# Fitting a nanobody to an NrdI-like protein

This site on the putative NrdI-like protein of Streptococcus pneumoniae mixes hydrophobic side chains, exposed loop backbone and acidic groups. A binder has to cover the nonpolar surface without leaving polar groups stripped of water and short of a partner. The binder here is a nanobody (VHH), examined as a ranked series of variants. All structures and binding effects below are predicted by computation, and none is measured.

Target: MKTISLVYISLSGNTESFVTRLKDYLLSQYKRIEVQKIHIKDLVKEGKNFYEMDHPYVAFLPTYLEGGNGVDNGDVEILTTPVGDFIAYGNNASKCFGVVGSGNRNFNNQYCLTAKQYSQRFGFPVLADFEMRGMLEDIKHVAAIIADLYELEKEN

Starting nanobody: QLQLVESGGGLVQAGGSLRLSCTASGSATLMGWFRQGPGKEREFVAVIFLRTGITYYVDSVKGRFTISRDNAKNTLYLQMNSLKSEDTAVYYCAAWHYGSDKASYWGKGTRVTVSS

The two are predicted to dock like this:
């Protein structure tokens, strides 16, 4: 039994939709797996304490920025900072494989910039990106990445 | 303990090419490259997922850099073409291993200097 943990924050529902469809797809393709969805905004809203992860996880991060133009140091993360606080808690940064970024390509240089900022801050890679809620092709792509990371075996 | 040793750095003129290598002492799940330029923070460059061969690159190097691996030699490569002065940095090989207490392993780096 392998436990896959998807740590995320969703404000508009796009990331929630992606992570839910990703979980369902993984469960349909692989046996002897468990997929945990950890929605950081729910932890904060319910007043729950952050905790240390006991196994590796993948972070999913939409892009919400204030200021800047995507080139200078003026791009300030907003609304999603509790994800960074969770990753910084205890040993959680050392358990993160990396970040999957999401955004809107209409924002040009700011597309998925928060994921890049987290990669720089915490020293883990950017693993993939997708627009808005993501297409089926994005789900399959990220699922293949997760299967590689967790060394999953396809259903017999 | 996974050990990573980089090589292939050097001095090259803008527009030139270099190939970096990183030899690993064992298997990993994911391998990649980071770099740190003079007076800058370390930044992600590229990764390769070792079972599938999927790759991901930061936008600033797409089309110019190619990450690859020789599984038989446990060696990771970064082919760097059309080099710019902005690519001047120490390049670090990194690896991630599923099921390890230590999520990531790092090499000591190899220096790349791009002159105009």
């Amino acid at each position: 039994m392998k436990t896959i943990s998807l740590v995320y924050i969703s404000l508009s529902g796009n990331t929630e939709s992606f992570v839910t469809r990703l979980k369902d797809y993984l469960l349909s393709q692989y046996k002897r797996i468990e997929v945990q969805k950890i929605h950081i905004k729910d932890l904060v809203k319910e007043g729950k304490n952050f905790y240390e992860m006991d196994h590796p996880y993948v972070a999913f991060l939409p892009t919400y920025l204030e200021g800047g133009n995507g080139v200078d140091n003026g791009d300030v993360e907003i609304l999603t900072t509790p994800v960074g606080d969770f990753i910084a808690y205890g040993n959680n940064a050392s358990k993160c494989f990396g970040v999957v970024g999401s955004g809107n390509r209409n924002f040009n240089n700011q597309y998925c910039l928060t994921a890049k900022q987290y990669s720089q801050r915490f020293g883990f890679p950017v693993l993939a990106d997708f627009e808005m809620r993501g297409m089926l092709e994005d789900i399959k792509h990220v699922a293949a990445i997760i299967a590689d990371l967790y060394e999953l075996e396809k259903e017999n | 303990q996974l050990q990573l040793v980089e090589s292939g750095g050097g001095l090259v003129q803008a527009g030139g090419s270099l190939r970096l290598s990183c030899t690993a002492s064992g298997s990993a799940t994911l391998m990649g490259w980071f770099r740190q330029g003079p007076g800058k923070e370390r930044e992600f460059v590229a990764v390769i997922f070792l079972r599938t061969g999927i790759t991901y690159y930061v936008d600033s190097v797409k089309g110019r850099f190619t990450i690859s691996r020789d599984n038989a030699k446990n060696t990771l490569y970064l082919q760097m073409n059309s080099l710019k002065s902005e690519d001047t940095a120490v390049y670090y090989c990194a690896a991630w291993h599923y099921g390890s207490d230590k999520a990531s392993y790092w090499g000591k780096g190899t220096r790349v200097t791009v002159s105009s």

Numbering is sequential along each chain and follows no antibody scheme. Each candidate is built on and compared with the template, the best design so far. Mutations always belong to the binder, whose three variable loops are CDR1, CDR2 and CDR3.

## The target's C-terminal helix and neighbouring loops

T29F/L30R/W96I, spanning CDR1 and CDR3, leaves predicted affinity about the same. Binder positions 29 and 30 both leave target L149: the phenylalanine meets target F97, while the arginine hydrogen-bonds to the backbone of target C96 and G123. Binder position 96 trades target P125 for S94. The whole nanobody sits differently, so these shifts need not be local effects. The starting design remains the template.

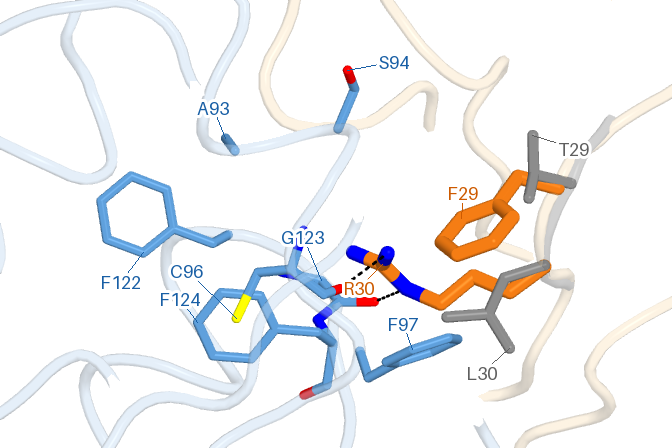
L30R and T29F near target C96, F97, G123 and F124, with the old binder overlaid on the new pose, old side chains gray, new ones orange and target residues blue. Each close-up shows one of several predicted models, with close polar atoms joined by dashes; the discussion ignores those that don't recur across predictions.

With T29I/I54L/Y56I, the modelled interaction gets much weaker. Binder Y56, just beyond CDR2, lies along target residues 126 to 129 and hydrogen-bonds to D129; isoleucine has no hydroxyl and reaches only L127. Binder position 54 loses its close fit against target H141 and I145, while position 29 stays on target L149. Losing the tyrosine is a plausible cause, though it is not isolated here.

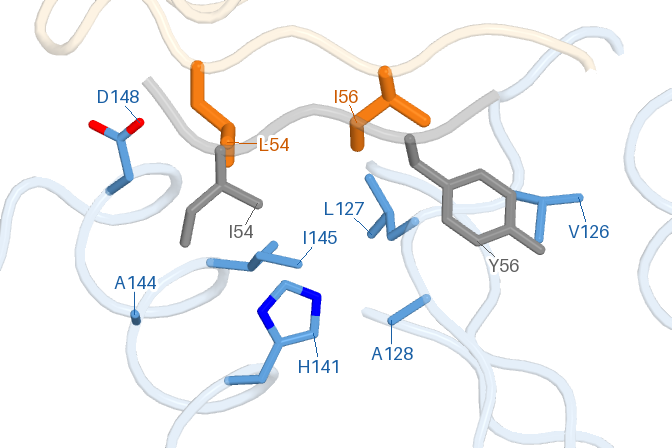
Y56I and I54L beside target V126, L127, A128, H141 and I145.

F49M/R51L/Y56I is predicted to bind far more weakly. In the template, binder F49 of CDR2 nestles among target L127, I145, D148 and L149, and binder R51 hydrogen-bonds to target D148 and the L152 backbone. Both are replaced along with the tyrosine. The candidate cannot be placed reliably on the target, so its new contacts cannot be interpreted.

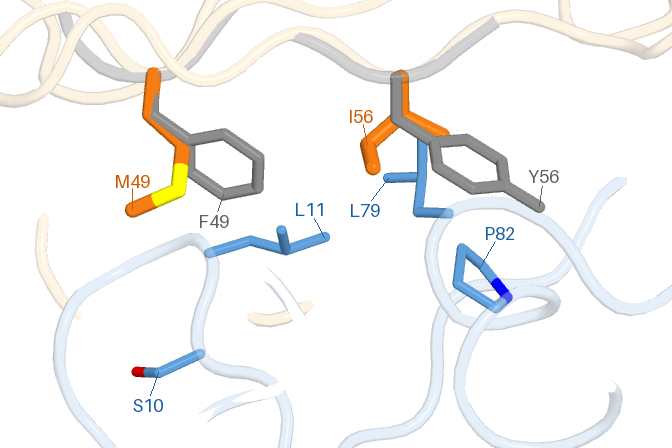
F49M and Y56I, with the old binder overlaid on the new pose and target S10, L11, L79 and P82 drawn.

For T52S in CDR2, predicted affinity increases. Serine keeps both the backbone and side-chain hydrogen bonds to target D148 but no longer presses against it, and binder I54 gains contact with target A144. One inference is that the hydroxyl does the useful work, and that removing threonine's methyl group lets the loop settle against the helix. This candidate becomes the template.

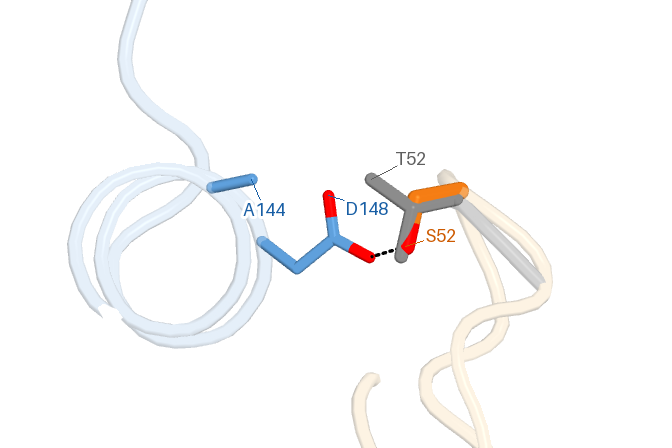
T52S next to target A144 and D148.

L30Y/R51Y/G53Y is predicted to bind about as tightly as the template, which is retained. Binder Y30 extends beyond target L149 to P125 and F97, hydrogen-bonding to the F97 backbone. Binder Y51 stays against target D148 and E151, and binder Y53 finds no lasting partner. Meanwhile binder F34 loses target G123, F124 and P125, which may offset the gains.

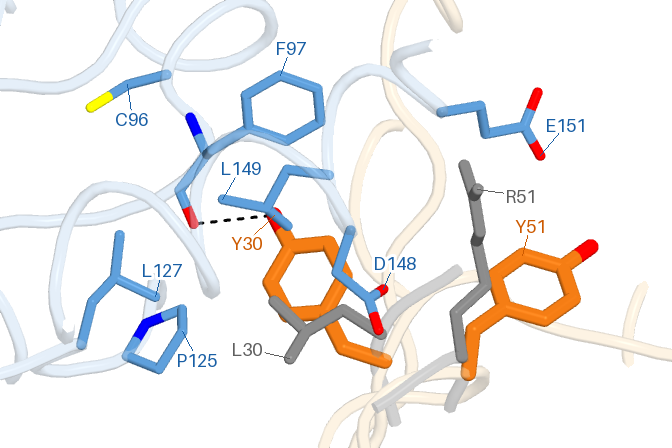
L30Y and R51Y among target F97, P125, D148, L149 and E151.

## The target's F97 patch and the surface facing CDR2

W96L, in CDR3, makes the modelled interaction weaker. The tryptophan spans target S94, C96 and F97, whereas leucine touches only F97, and binder Y98 loses target P56. The cost may come from how this substitution rearranges the surrounding loop.

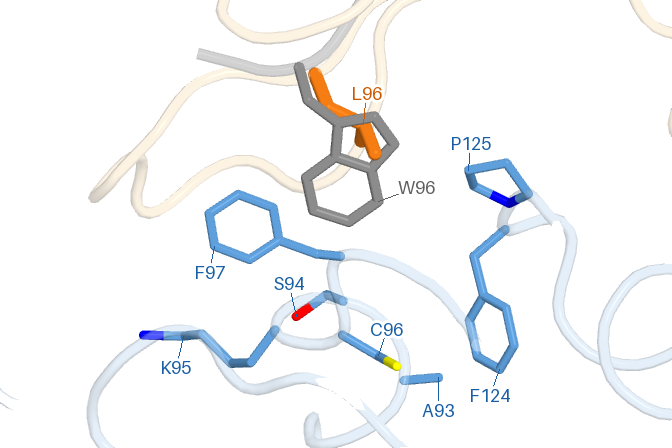
W96L facing target S94, C96, F97 and P125.

Predicted affinity decreases with R51K/Y56K/W96N. Binder K51 keeps a hydrogen bond to the target L152 backbone. Binder K56 runs along target V126, L127 and A128 and forms a salt bridge with D129, while the polar binder N96 only grazes target F97. An exposed salt bridge competes with water and may not repay the loss of aromatic surface, but the three effects cannot be separated.

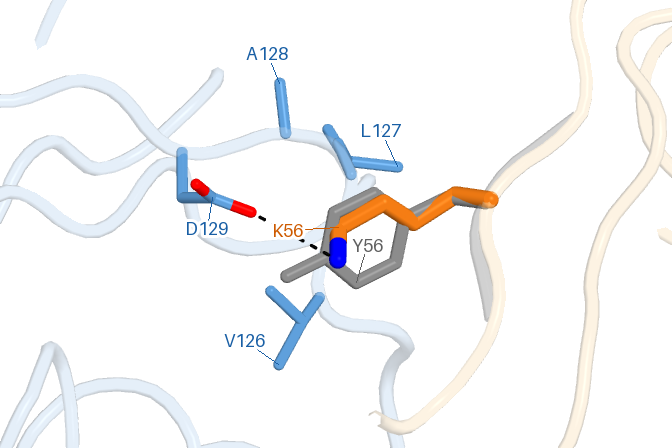
Y56K alongside target V126, L127, A128 and D129.

I54F makes little difference to predicted affinity and is not kept. Isoleucine touches H141, A144 and I145 on the target helix, while phenylalanine touches only H141. Elsewhere, binder R51 gains a salt bridge with target D148, possibly compensating for the narrower contact.

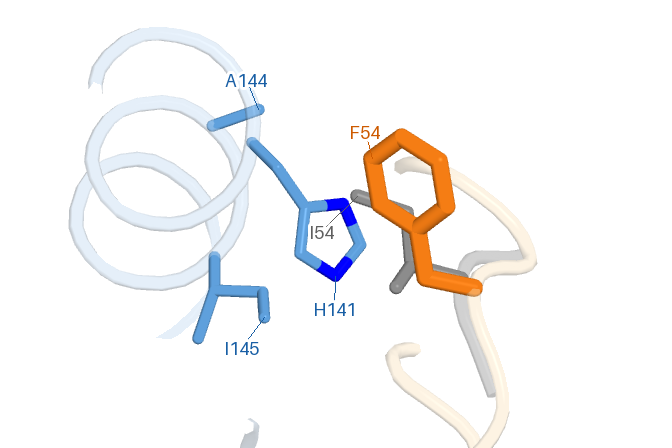
I54F against target H141, A144 and I145.

With W96V, the modelled interaction is about as strong as before, and the template stands. Like leucine, valine contacts only target F97. Here, however, binder Y98 keeps target P56, and binder K102 gains contacts with target P56, K95 and the S94 backbone. Since the smaller valine is tolerated, the response of the loop seems to matter more than side-chain size.

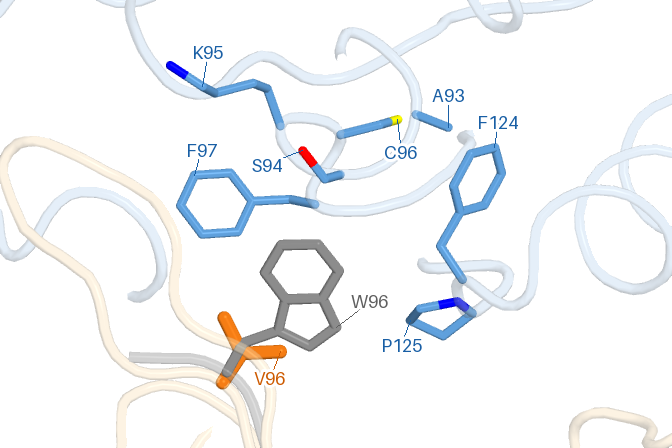
W96V near target S94, K95, C96 and F97.

V47Y/S52N/W96N brings a large decrease in predicted affinity. Binder framework position 47 moves from target P125 to L127, where the tyrosine bonds to the backbone. Binder N52 touches target D148 but makes neither of serine's hydrogen bonds, and binder N96 scarcely reaches target F97. Lost hydrogen bonding and lost nonpolar cover could both contribute.

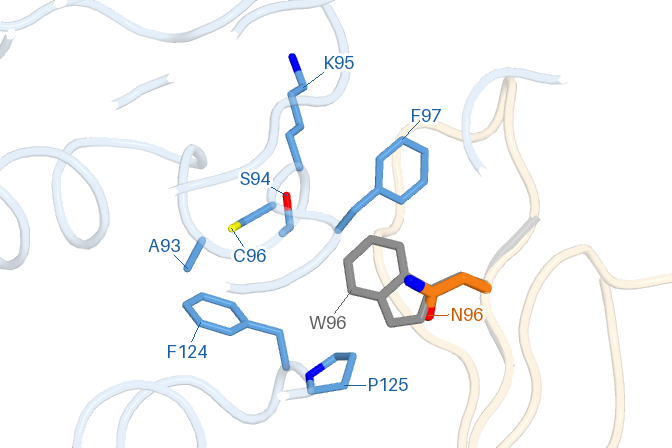
W96N opposite target S94, C96, F97 and P125.

## Around target D148, L149 and E151

For L50H/R51Q/Y98A, predicted affinity holds roughly steady, and the template is unchanged. Binder position 50 only brushes target D148 with either side chain. Binder Q51 contacts D148 but lacks arginine's bonds to the target E151 and L152 backbone. Binder A98 retains target P56 and F97 while giving up Y150 and E151, which suggests that these outer contacts are dispensable in this combination.

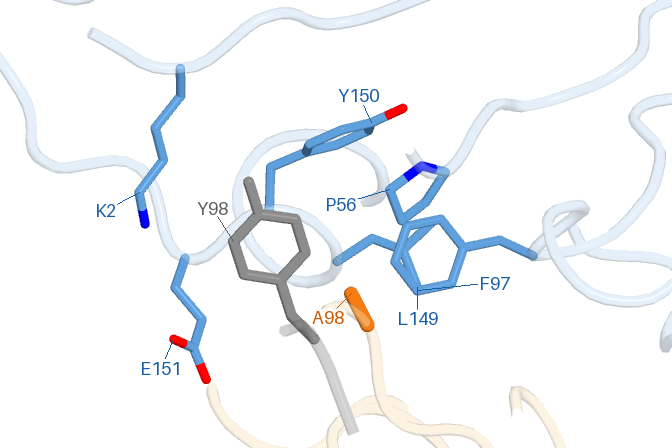
Y98A near target P56, F97, Y150 and E151.

T29S leaves the modelled interaction essentially unchanged and is not adopted. Threonine rests against target E151; serine hydrogen-bonds to E151 and to the L149 backbone. Binder F44 and I54, however, lose target V126 and A144, respectively. New hydrogen bonds need not bring a net gain, since they often replace bonds to water.

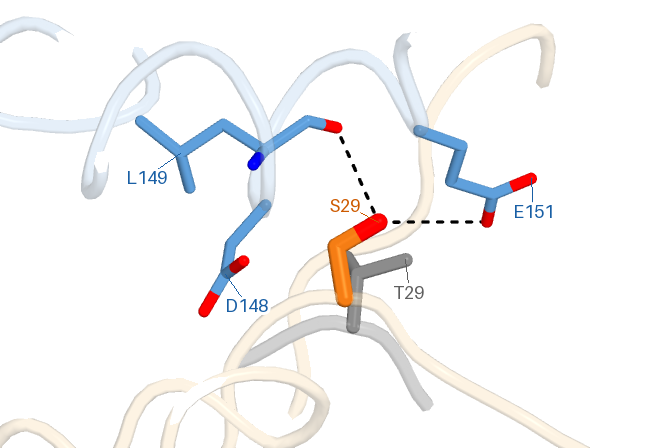
T29S beside target D148, L149 and E151.

The candidate T29I/R51Y/I54L is predicted to bind more weakly. Binder position 29 shifts from target E151 to L149. Binder Y51 bonds to target D148 and E151 but not L152, and binder L54 keeps isoleucine's partners. Binder F34 again loses target G123, F124 and P125, but that also happens in L30Y/R51Y/G53Y without a net penalty, so the contacts do not fully explain the result.

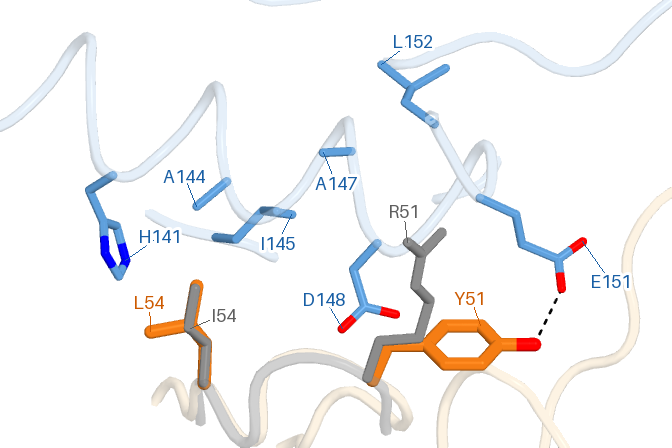
R51Y and I54L along target H141, A144, I145, D148 and E151.

With F49W, predicted affinity decreases sharply. Tryptophan touches the same target residues, L127, I145, D148 and L149, and adds a hydrogen bond to the I145 backbone. Yet binder F34 loses target P125, and binder R51 loses its packing against target D148 and its bond to L152. The larger ring probably pushes neighbouring parts of the interface out of place.

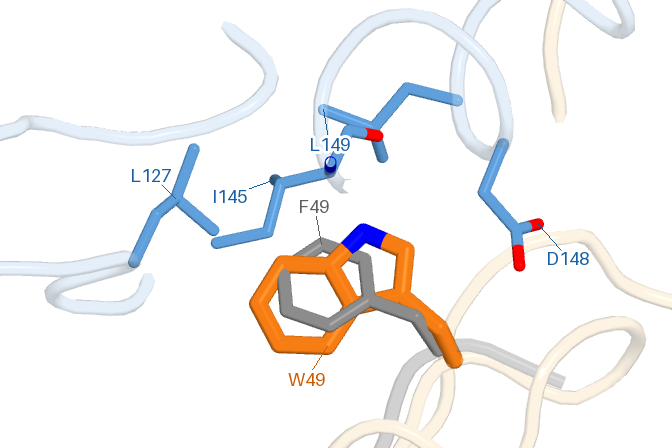
F49W among target L127, I145, D148 and L149.

## The binder's loop edges and CDR3

T29S/L50W/S100G makes the modelled interaction stronger. Binder position 29 moves from target E151 to L149, position 50 still only skims target D148, and position 100 has no stable target contact before or after. Elsewhere, binder R51 forms a salt bridge with target D148, and binder Y98 and A103 reach target K2 and K95, respectively. The mutated residues' own contacts explain little, so the benefit may be indirect, perhaps through loop shape. All three mutations enter the template.

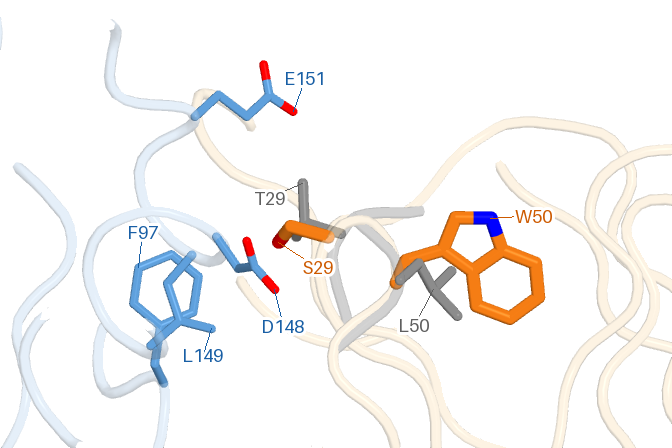
T29S and L50W near target F97, D148, L149 and E151.

W96L/H97T/G99R is predicted to bind much like the template, and is set aside. Binder L96 keeps the contacts with target F97 and P125 that tryptophan now makes, binder T97 remains marginal, and binder R99 adds a salt bridge with target E151. W96L alone lowers predicted affinity in the previous template, so either its companions or the altered loop may absorb the cost.

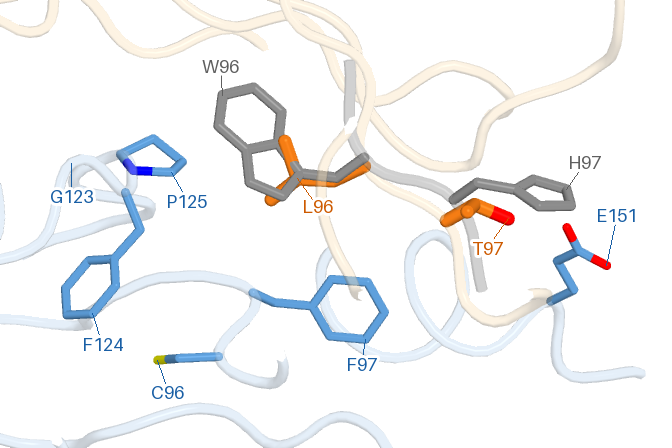
W96L and H97T beside target C96, F97, P125 and E151.

With S29N/D101G/A103L, the nanobody is predicted to bind more tightly. Binder N29 keeps target L149 and adds a hydrogen bond to E151. D101G removes a carboxylate that hardly engages target K95. At binder position 103, alanine touches target K95 and shares a backbone hydrogen bond with S94; leucine instead covers target P56, K95, C96 and F97. Fuller burial of this largely nonpolar patch is a reasonable explanation, although no mutation can take sole credit. All three are carried forward.

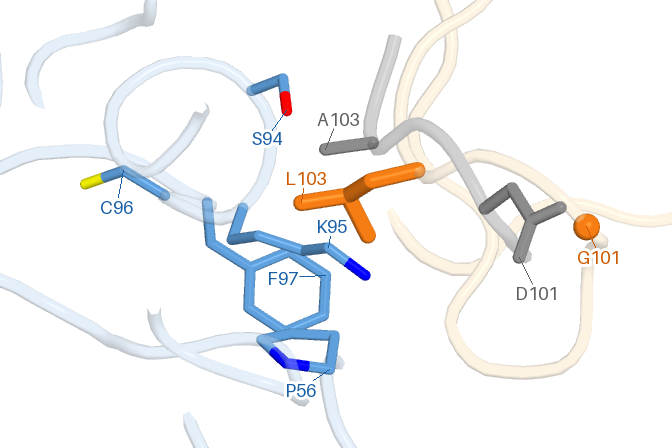
A103L and D101G near target P56, S94, K95, C96 and F97.

## The whole interface

The best design overall carries T29N/L50W/T52S/S100G/D101G/A103L. It is predicted to bind far more tightly than the start, and its interface is modelled with confidence.

Final nanobody: QLQLVESGGGLVQAGGSLRLSCTASGSANLMGWFRQGPGKEREFVAVIFWRSGITYYVDSVKGRFTISRDNAKNTLYLQMNSLKSEDTAVYYCAAWHYGGGKLSYWGKGTRVTVSS

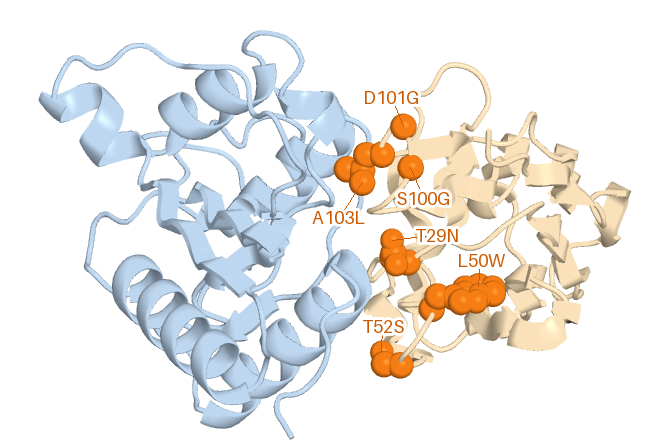
The final complex, with the target pale blue, the binder pale orange and side chains that differ from the start shown as orange spheres.

The predictions favor a closely fitted hydrophobic centre. Binder F49 sits between target L127 and the C-terminal helix, while binder F34, F44 and V47 cover the target loop around P125. Beside this centre, they favor a small hydroxyl side chain at binder position 52 for target D148. Tyrosine at binder position 56 combines a broad surface with a bond to target D129; every candidate replacing it has lower predicted affinity, though none replaces it alone.

Toward the edges, the favored combination has asparagine at binder position 29 near target E151, glycines at 100 and 101, and leucine at 103 joining binder W96 and Y98 over target F97. Binder R51 pairs with target D148, although glutamine and tyrosine are tolerated in some combinations.

The predictions argue against enlarging binder F49 to tryptophan and, less directly, against asparagine at binder positions 52 and 96. They also caution against accepting an added hydrogen bond or salt bridge without checking which existing contacts it displaces.